Redesigning a minibinder against a Fido domain-containing protein

The binder covers a mostly helical surface on a Fido domain-containing protein from Bacteroidota, where phenylalanines and leucines lie among charged and polar side chains. All structures and binding effects described here come from computation, not measurement.

Target sequence: MRFLTKAEIIFLNKNNVQRFGGNFVPPSNLLNENPLDYLVEIVNSEYFGQKLYPEIYDIAAVYLFNIICNHVFTDGNKRAGLDSCLLFLNFNGYQLQDKITNEILTDFILSVASGHETLESVQGWLKLHIEVLNFNTQNKQE

Starting binder, 66 residues: MKNTEFSDESLKILLKLQDEYKKAGSEEEKKKILEKYKKEFSNISDDEKEIEALLRLAKRGANFDL

The predicted pose of the binder on its target:
């Protein structure tokens, strides 16, 4: 299983802030490093010899939920949380189903950001809406 | 480069890719843009999985404003 590094998560925030003309405070755009340091530690952690987050969708949910809800960055937390989730899924051979439009995804992310989701509900949502990567999406002539 | 940790050079490539992909007028043009930038990423990284993941992120996010 391939986890995200701290540097990769910062990179995703930097990309989004620079695309949209937001503020990026060097070197990392972090208010406090502790929330991000904690996140990268817990995703592969064990409790009583059991993986705390054993499934792909469990770990993806932790990236999404913790980055958004703990306000990891000074700006761009919603997008950084989403992009970290998607990048982790892709690294591990998964993607969101094609039926998940940007409108559906936006509504879900706003629900997370407004405090209407729990970690468990995010895990359940991802379990229902991810699929194994489909390499034939490059074949558009059918 | 064998092991990239998403350098400043990767960021510059990703920003250009996202801008061109958003402006593309056809699916054929979008496909050519992805092939072009796959080559550019390959010049700085040997990690195919990282390259493909960045390409998919750019594709998904091109017209997505959150």
């Amino acid at each position: 299983m391939r986890f995200l590094t701290k540097a990769e998560i910062i990179f995703l925030n930097k990309n989004n802030v620079q695309r949209f003309g937001g503020n990026f405070v060097p070197p990392s755009n972090l208010l406090n490093e502790n929330p991000l340091d904690y996140l990268v530690e817990i995703v592969n952690s064990e409790y009583f010899g059991q993986k705390l987050y054993p499934e792909i969708y469990d770990i993806a949910a932790v990236y999404l939920f913790n980055i958004i809800c703990n306000h990891v960055f000074t700006d761009g937390n919603k997008r950084a949380g989403l992009d970290s989730c998607l990048l982790f899924l892709n690294f591990n051979g998964y993607q969101l189903q094609d039926k998940i439009t940007n409108e559906i995804l936006t509504d879900f992310i706003l629900s997370v950001a407004s405090g209407h989701e729990t970690l468990e509900s995010v895990q359940g949502w991802l379990k229902l809406h991810i699929e194994v990567l489909n390499f034939n999406t490059q074949n558009k002539q059918e | 480069m064998k092991n990239t940790e998403f350098s400043d050079e990767s960021l510059k490539i990703l920003l250009k890719l996202q801008d061109e992909y958003k402006k593309a007028g056809s699916e054929e043009e979008k496909k050519k843009i992805l092939e072009k930038y796959k080559k550019e990423f390959s010049n700085i990284s040997d990690d195919e999985k990282e390259i493909e993941a960045l390409l998919r992120l750019a594709k998904r996010g091109a017209n997505f404003d959150l």

The binder's first helix lies along target Phe11, Asn15 and Arg19, its third helix crosses target Leu86 and Phe91, and its tail reaches target Arg79 and Thr106. Each design mutates the incumbent, the best binder so far, and is compared with it.

What do Leu11Phe and Phe64Ser do to the strength of the complex? They are predicted to weaken it greatly. In the first helix, the new ring keeps target Phe11 but trades packing on Lys14 and Asn15 for Glu8 and Leu12. In the tail, serine only grazes a site where phenylalanine packed against target Arg79, Leu82, Asn102, Leu105 and Thr106. Either change could be responsible.

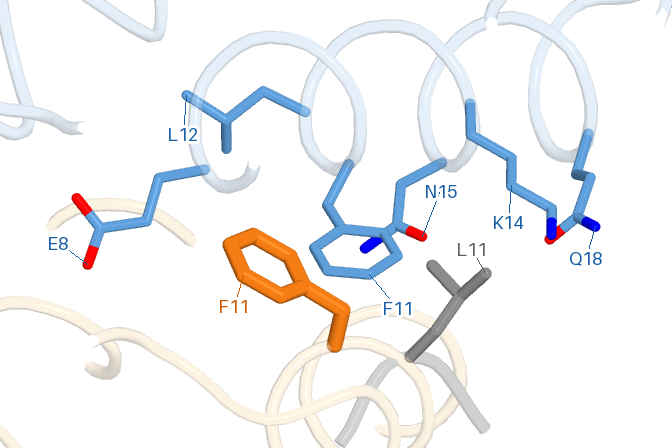
Leu11Phe near target Glu8, Phe11 and Leu12, with the old side chain gray, the new one orange and target residues blue. Throughout, dashed lines are the polar contacts of just the one model drawn; the text follows the consensus of the predictions, so the two can differ.

Do Gln18Glu and Ala62Trp weaken the interaction? Yes, sharply, in the prediction. Glutamate keeps the hydrogen bond to target Asn15 and adds a salt bridge to Arg19, while tryptophan reaches target Phe20 and Leu82. However, binder Leu57 leaves target Leu86, and binder Arg60 loses its hydrogen bond to the target's Ile100 backbone. The bulky ring may be unseating the third helix.

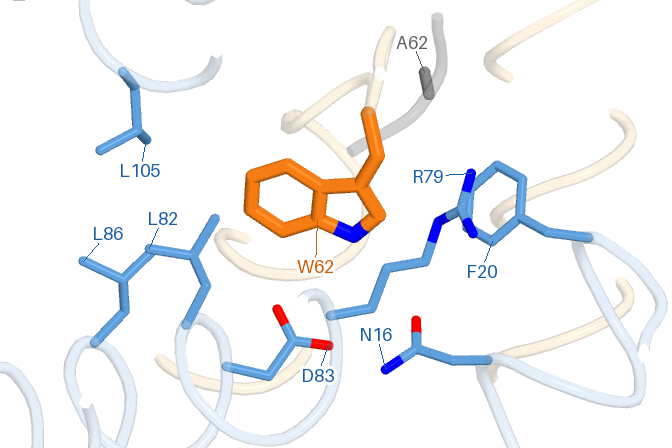
Ala62Trp near target Phe20 and Leu82, with the old binder laid onto the new pose.

Is the Leu11Ser, Arg60Val variant a stronger or weaker binder than the incumbent? Much weaker, as modelled. Serine gains a hydrogen bond to target Gln18 but stops packing on Lys14 and Asn15. Valine, in the third helix, rests on target Leu86 and cannot donate arginine's hydrogen bond to Ile100. Both shortenings may contribute.

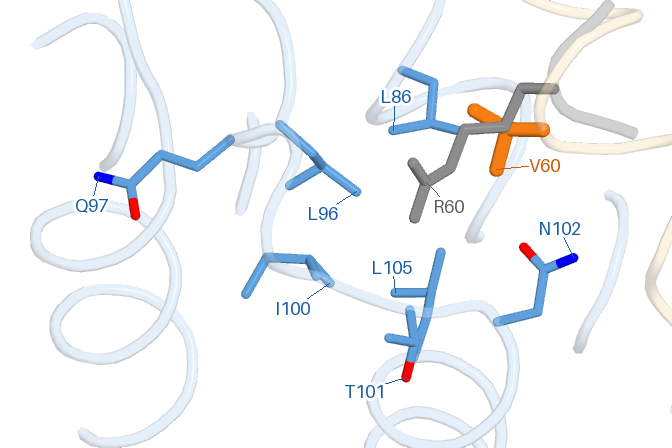
Arg60Val near target Leu86 and Ile100.

What do Glu50Lys and Gly61Ala do to the complex? They weaken it considerably in the model. Reversing the charge in the third helix removes a salt bridge to target Arg2 and most of the contact with Phe91. The backbone hydrogen bond from binder position 61 moves from target Arg19 to Arg79. The whole binder shifts, so the cause is hard to assign.

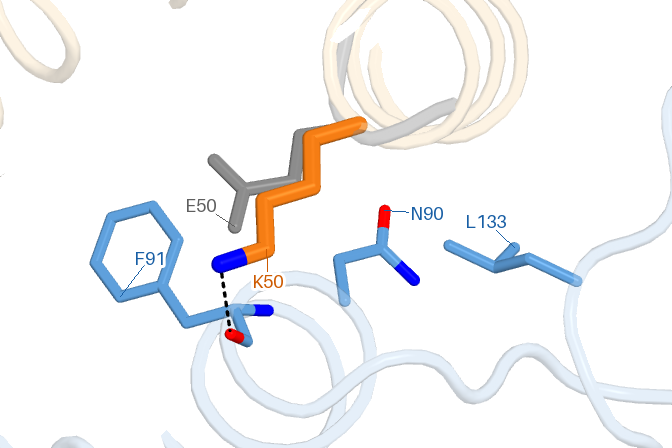
Glu50Lys near target Asn90 and Phe91, with the old binder laid onto the new pose.

Do Leu14Lys and Leu66Pro weaken the interaction? Yes, a large loss is predicted. Lysine in the first helix gives up leucine's packing on target Phe11 and hardly meets Asn15. At the tail's tip, proline keeps target Arg79 but loses Lys78, Thr106 and Ile109. Hydrophobic contact thus shrinks at both ends of the interface.

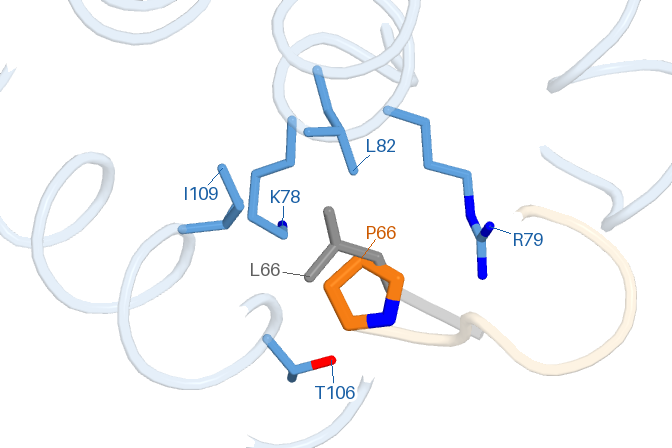
Leu66Pro near target Lys78, Arg79, Thr106 and Ile109.

Is the Leu15Phe, Glu28Asn variant stronger or weaker than the incumbent? It is computed to be weaker. Phenylalanine packs on target Gln18 and Arg19 just as leucine did, and position 28, in the binder's second helix, has no lasting target contact either way. Binder Gly61 loses its hydrogen bond to target Arg19, but the contacts offer no clear explanation.

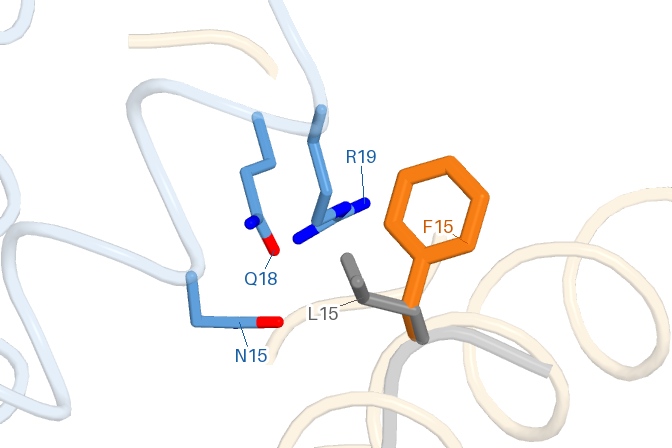
Leu15Phe beside target Gln18 and Arg19.

What do Glu28Gln and Arg60Trp do to the strength of the complex? They lower its predicted strength. Position 28 again stays off the target. Tryptophan gives up the hydrogen bond to target Ile100 and packs on Leu86, which binder Leu57 no longer touches. That exchange is the likelier cause, though it is not isolated here.

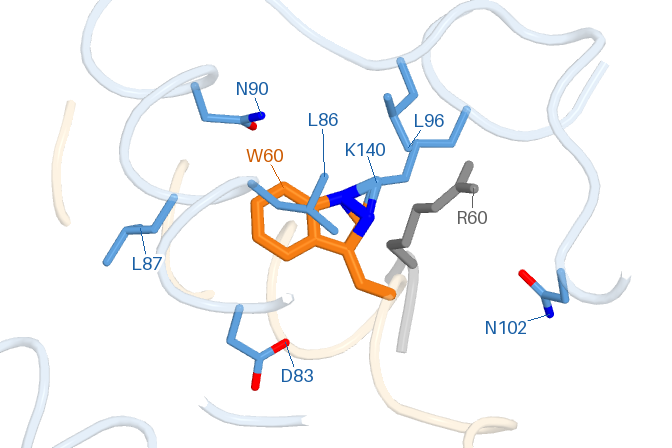
Arg60Trp near target Leu86 and Asn102.

Does Glu50Asp weaken the interaction? No, the modelled interaction tightens, and this design becomes the incumbent. Aspartate keeps the salt bridge to target Arg2 and the packing on Phe91, and still sits near the like-charged Glu8. The shorter acid may let the helix settle better: binder Ala53 now meets target Asn90. In this design, binder Arg60 also hydrogen-bonds to target Asn102, and the Gly61 backbone bonds to target Arg79 instead of Arg19.

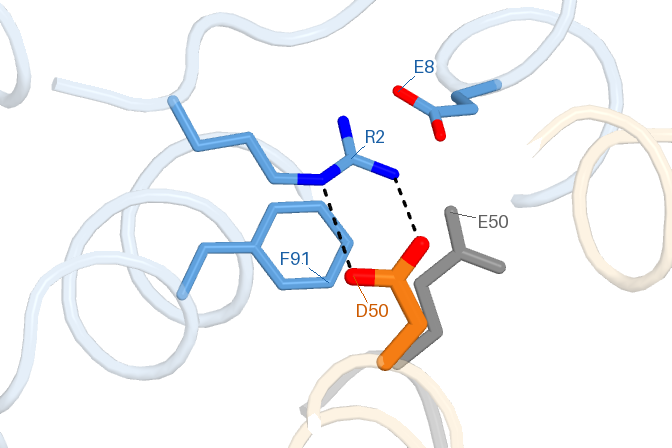
Glu50Asp among target Arg2, Glu8 and Phe91.

Is the Phe64Tyr variant stronger or weaker than the incumbent? Weaker, by prediction. The ring still packs on target Leu82, Asn102 and Leu105, but Thr106 and a backbone hydrogen bond to Arg79 are lost. Binder Arg60 also lets go of target Asn102. The added hydroxyl probably fits poorly in this largely nonpolar site.

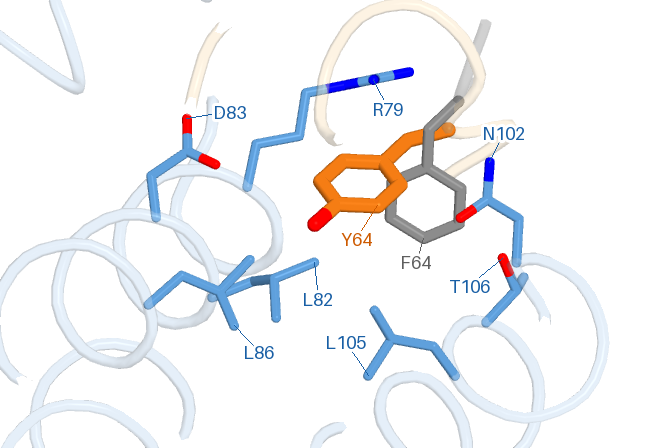
Phe64Tyr among target Leu82, Asn102, Leu105 and Thr106.

What do Leu11Ala and Arg60Lys do to the complex? They are expected to weaken it substantially. Alanine touches target Phe11 but falls short of Lys14 and Asn15. Lysine keeps the charge and the hydrogen bond to target Asn102, yet misses Ile100, perhaps because it lacks arginine's broad array of donors. The two costs cannot be separated.

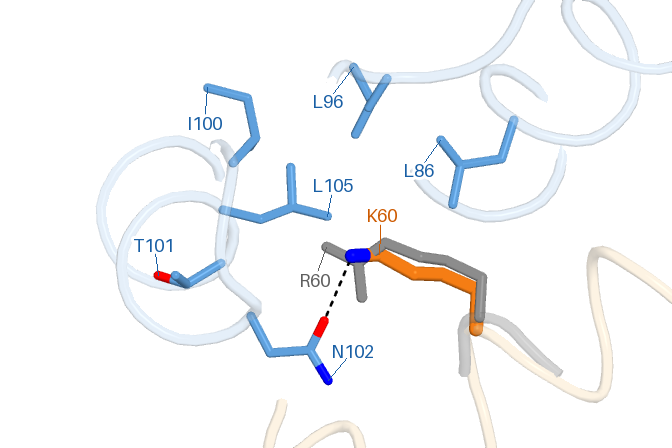
Arg60Lys near target Ile100 and Asn102.

Does Leu14Lys alone weaken the interaction? Yes, the predicted loss is severe. No reliable bound arrangement emerges, so the lysine's contacts cannot be read. Leucine packed on target Phe11 and Asn15, and a charged group presumably makes a poor cover for that aromatic patch.

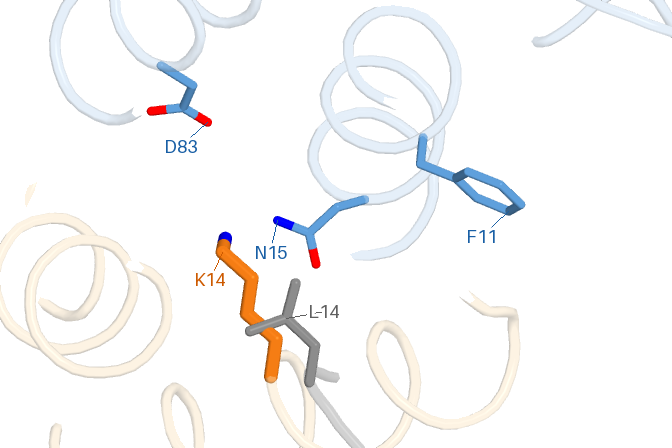
Leu14Lys near target Phe11 and Asn15, in an uncertain pose.

Is the Arg60Pro, Leu66Ala variant stronger or weaker than the incumbent? Far weaker, as computed. Proline loses the hydrogen bonds to target Ile100 and Asn102 and may distort the third helix. Alanine holds none of leucine's contacts with target Lys78, Arg79, Leu82, Thr106 and Ile109. The binder shifts, and either mutation could account for it.

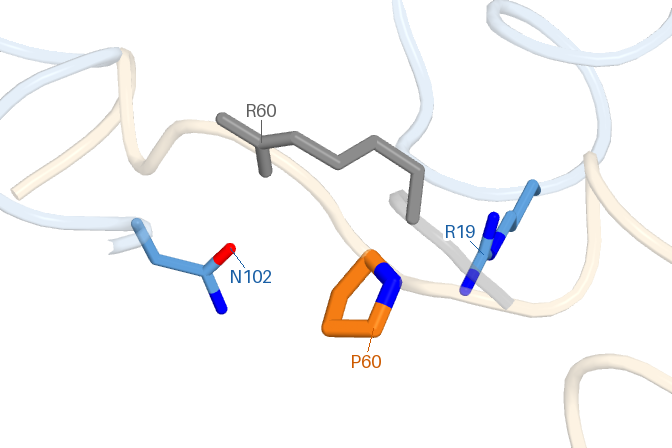
Arg60Pro near target Arg19 and Asn102, with the old binder laid onto the new pose.

What does Phe64Pro do to the strength of the complex? It cuts the predicted strength steeply. The backbone hydrogen bond to target Arg79 survives, but the packing on Leu82, Asn102, Leu105 and Thr106 disappears. New contacts from neighboring binder residues do not compensate, suggesting that the phenyl ring anchors the tail.

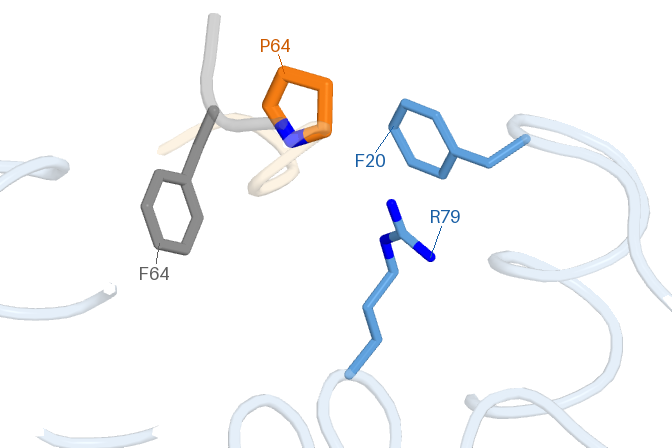
Phe64Pro near target Phe20 and Arg79, with the old binder laid onto the new pose.

Does Arg60Tyr weaken the interaction? Yes, markedly, in the model. Tyrosine drops the hydrogen bonds to target Ile100 and Asn102 and, like tryptophan, takes over Leu86 from binder Leu57. As a lone mutation, it is the clearest sign that an aromatic ring cannot stand in for arginine's polar reach.

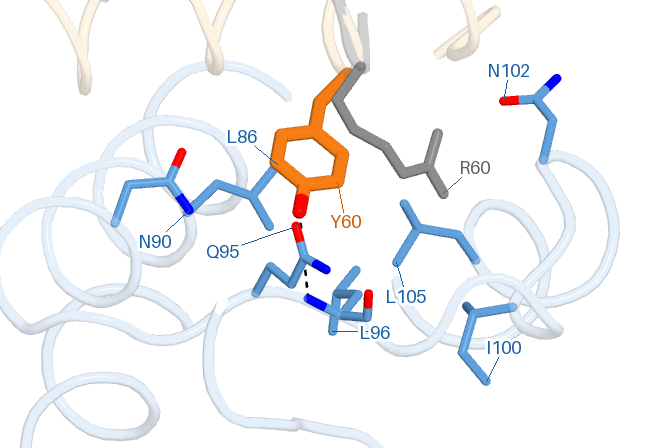
Arg60Tyr near target Leu86, Ile100 and Asn102.

Is the Ala53Gln, Leu54Lys variant stronger or weaker than the incumbent? It is predicted to be much weaker. Both positions lie in the third helix. Glutamine loses alanine's fit against target Asn90 and Phe91. Where leucine brushed target Phe11 and Leu87, lysine packs on Phe91 and brings its charge near Arg2. The binder adopts a different pose, possibly through crowding, repulsion or both.

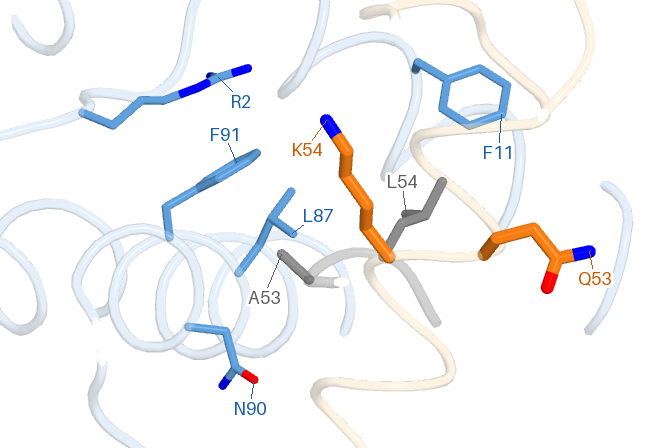
Ala53Gln and Leu54Lys near target Arg2, Asn90 and Phe91.

What do Gly61Val and Asp65Glu do to the complex? They strengthen it in the prediction, and both pass into the incumbent. Valine loses glycine's backbone hydrogen bond to target Arg79 and only skims Arg19, Asp83 and Leu86. In the tail, the longer acid exchanges a faint contact with target Phe20 for faint ones with Arg79 and Thr106. These contacts do not explain the gain, and neither mutation can be credited alone.

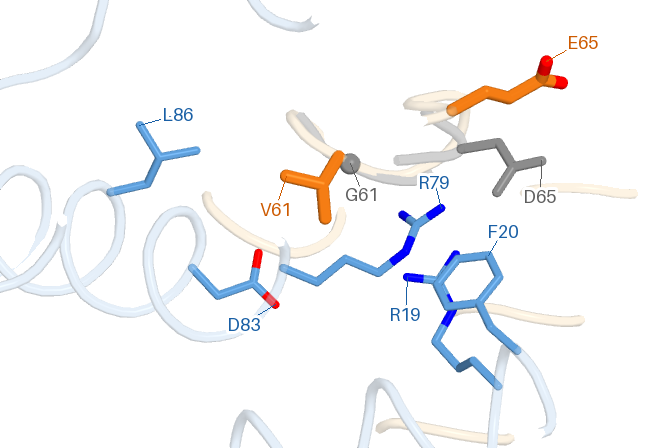
Gly61Val and Asp65Glu near target Arg19, Arg79, Asp83 and Leu86.

Do Phe6Leu and Leu14Tyr weaken the interaction? No, it is predicted to tighten, and both are kept. Leucine, in the binder's opening loop, retains target Glu8 and Phe11 and adds Ala7. Tyrosine preserves the packing on target Phe11 and Asn15, and its ring plausibly supplies the nonpolar cover that lysine could not. Binder Met1 and Gln18 gain hydrogen bonds to target Glu8 and Arg19, respectively. The credit belongs to the pair.

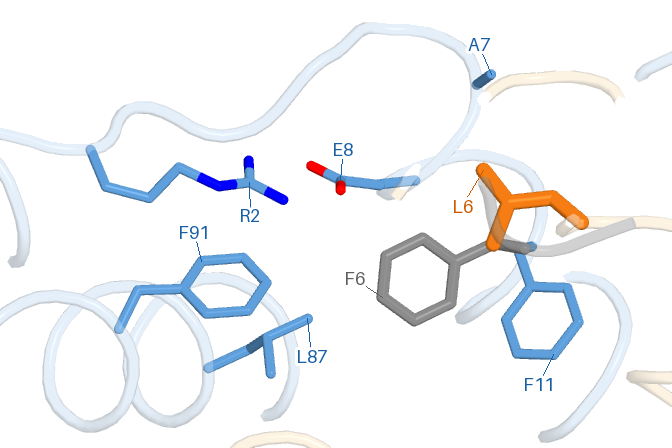
Phe6Leu beside target Ala7, Glu8 and Phe11.

This last design is the best overall, carrying Phe6Leu, Leu14Tyr, Glu50Asp, Gly61Val and Asp65Glu. Its interface is modelled with confidence, and it is predicted to bind far better than the start.

Final binder: MKNTELSDESLKIYLKLQDEYKKAGSEEEKKKILEKYKKEFSNISDDEKDIEALLRLAKRVANFEL

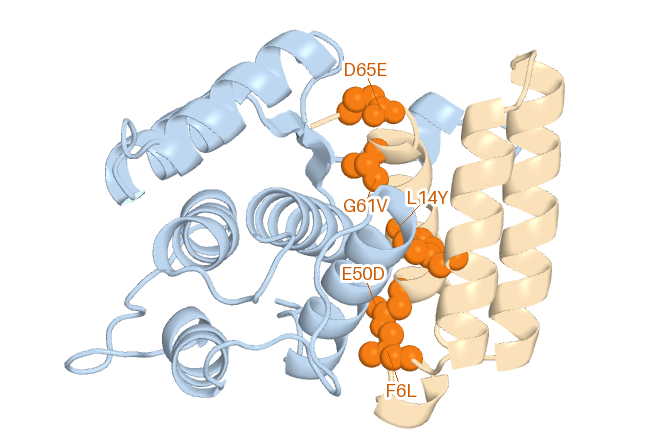
The final complex, with the target pale blue, the binder pale orange and the side chains that differ from the start as orange spheres.

For this target, the predictions favor nonpolar cover around its Phe11 and Asn15, supplied by binder Leu6, Leu11 and Tyr14. Along the binder's third helix, they favor a short acid at 50 facing target Arg2, and arginine at 60 bonding to target Ile100 and Asn102. Between those, the best design keeps a small Ala53 against target Asn90 and Phe91, and Leu57 on target Leu86. The tail does best with Phe64 against target Leu82 and Leu105, and Leu66 reaching target Ile109.

The predictions most directly disfavor lysine at binder position 14, tyrosine at 60, and tyrosine or proline at 64. Paired mutations give less certain warnings against shrinking binder positions 11 or 66, enlarging 53 or 62, and placing positive charge at 50 or 54.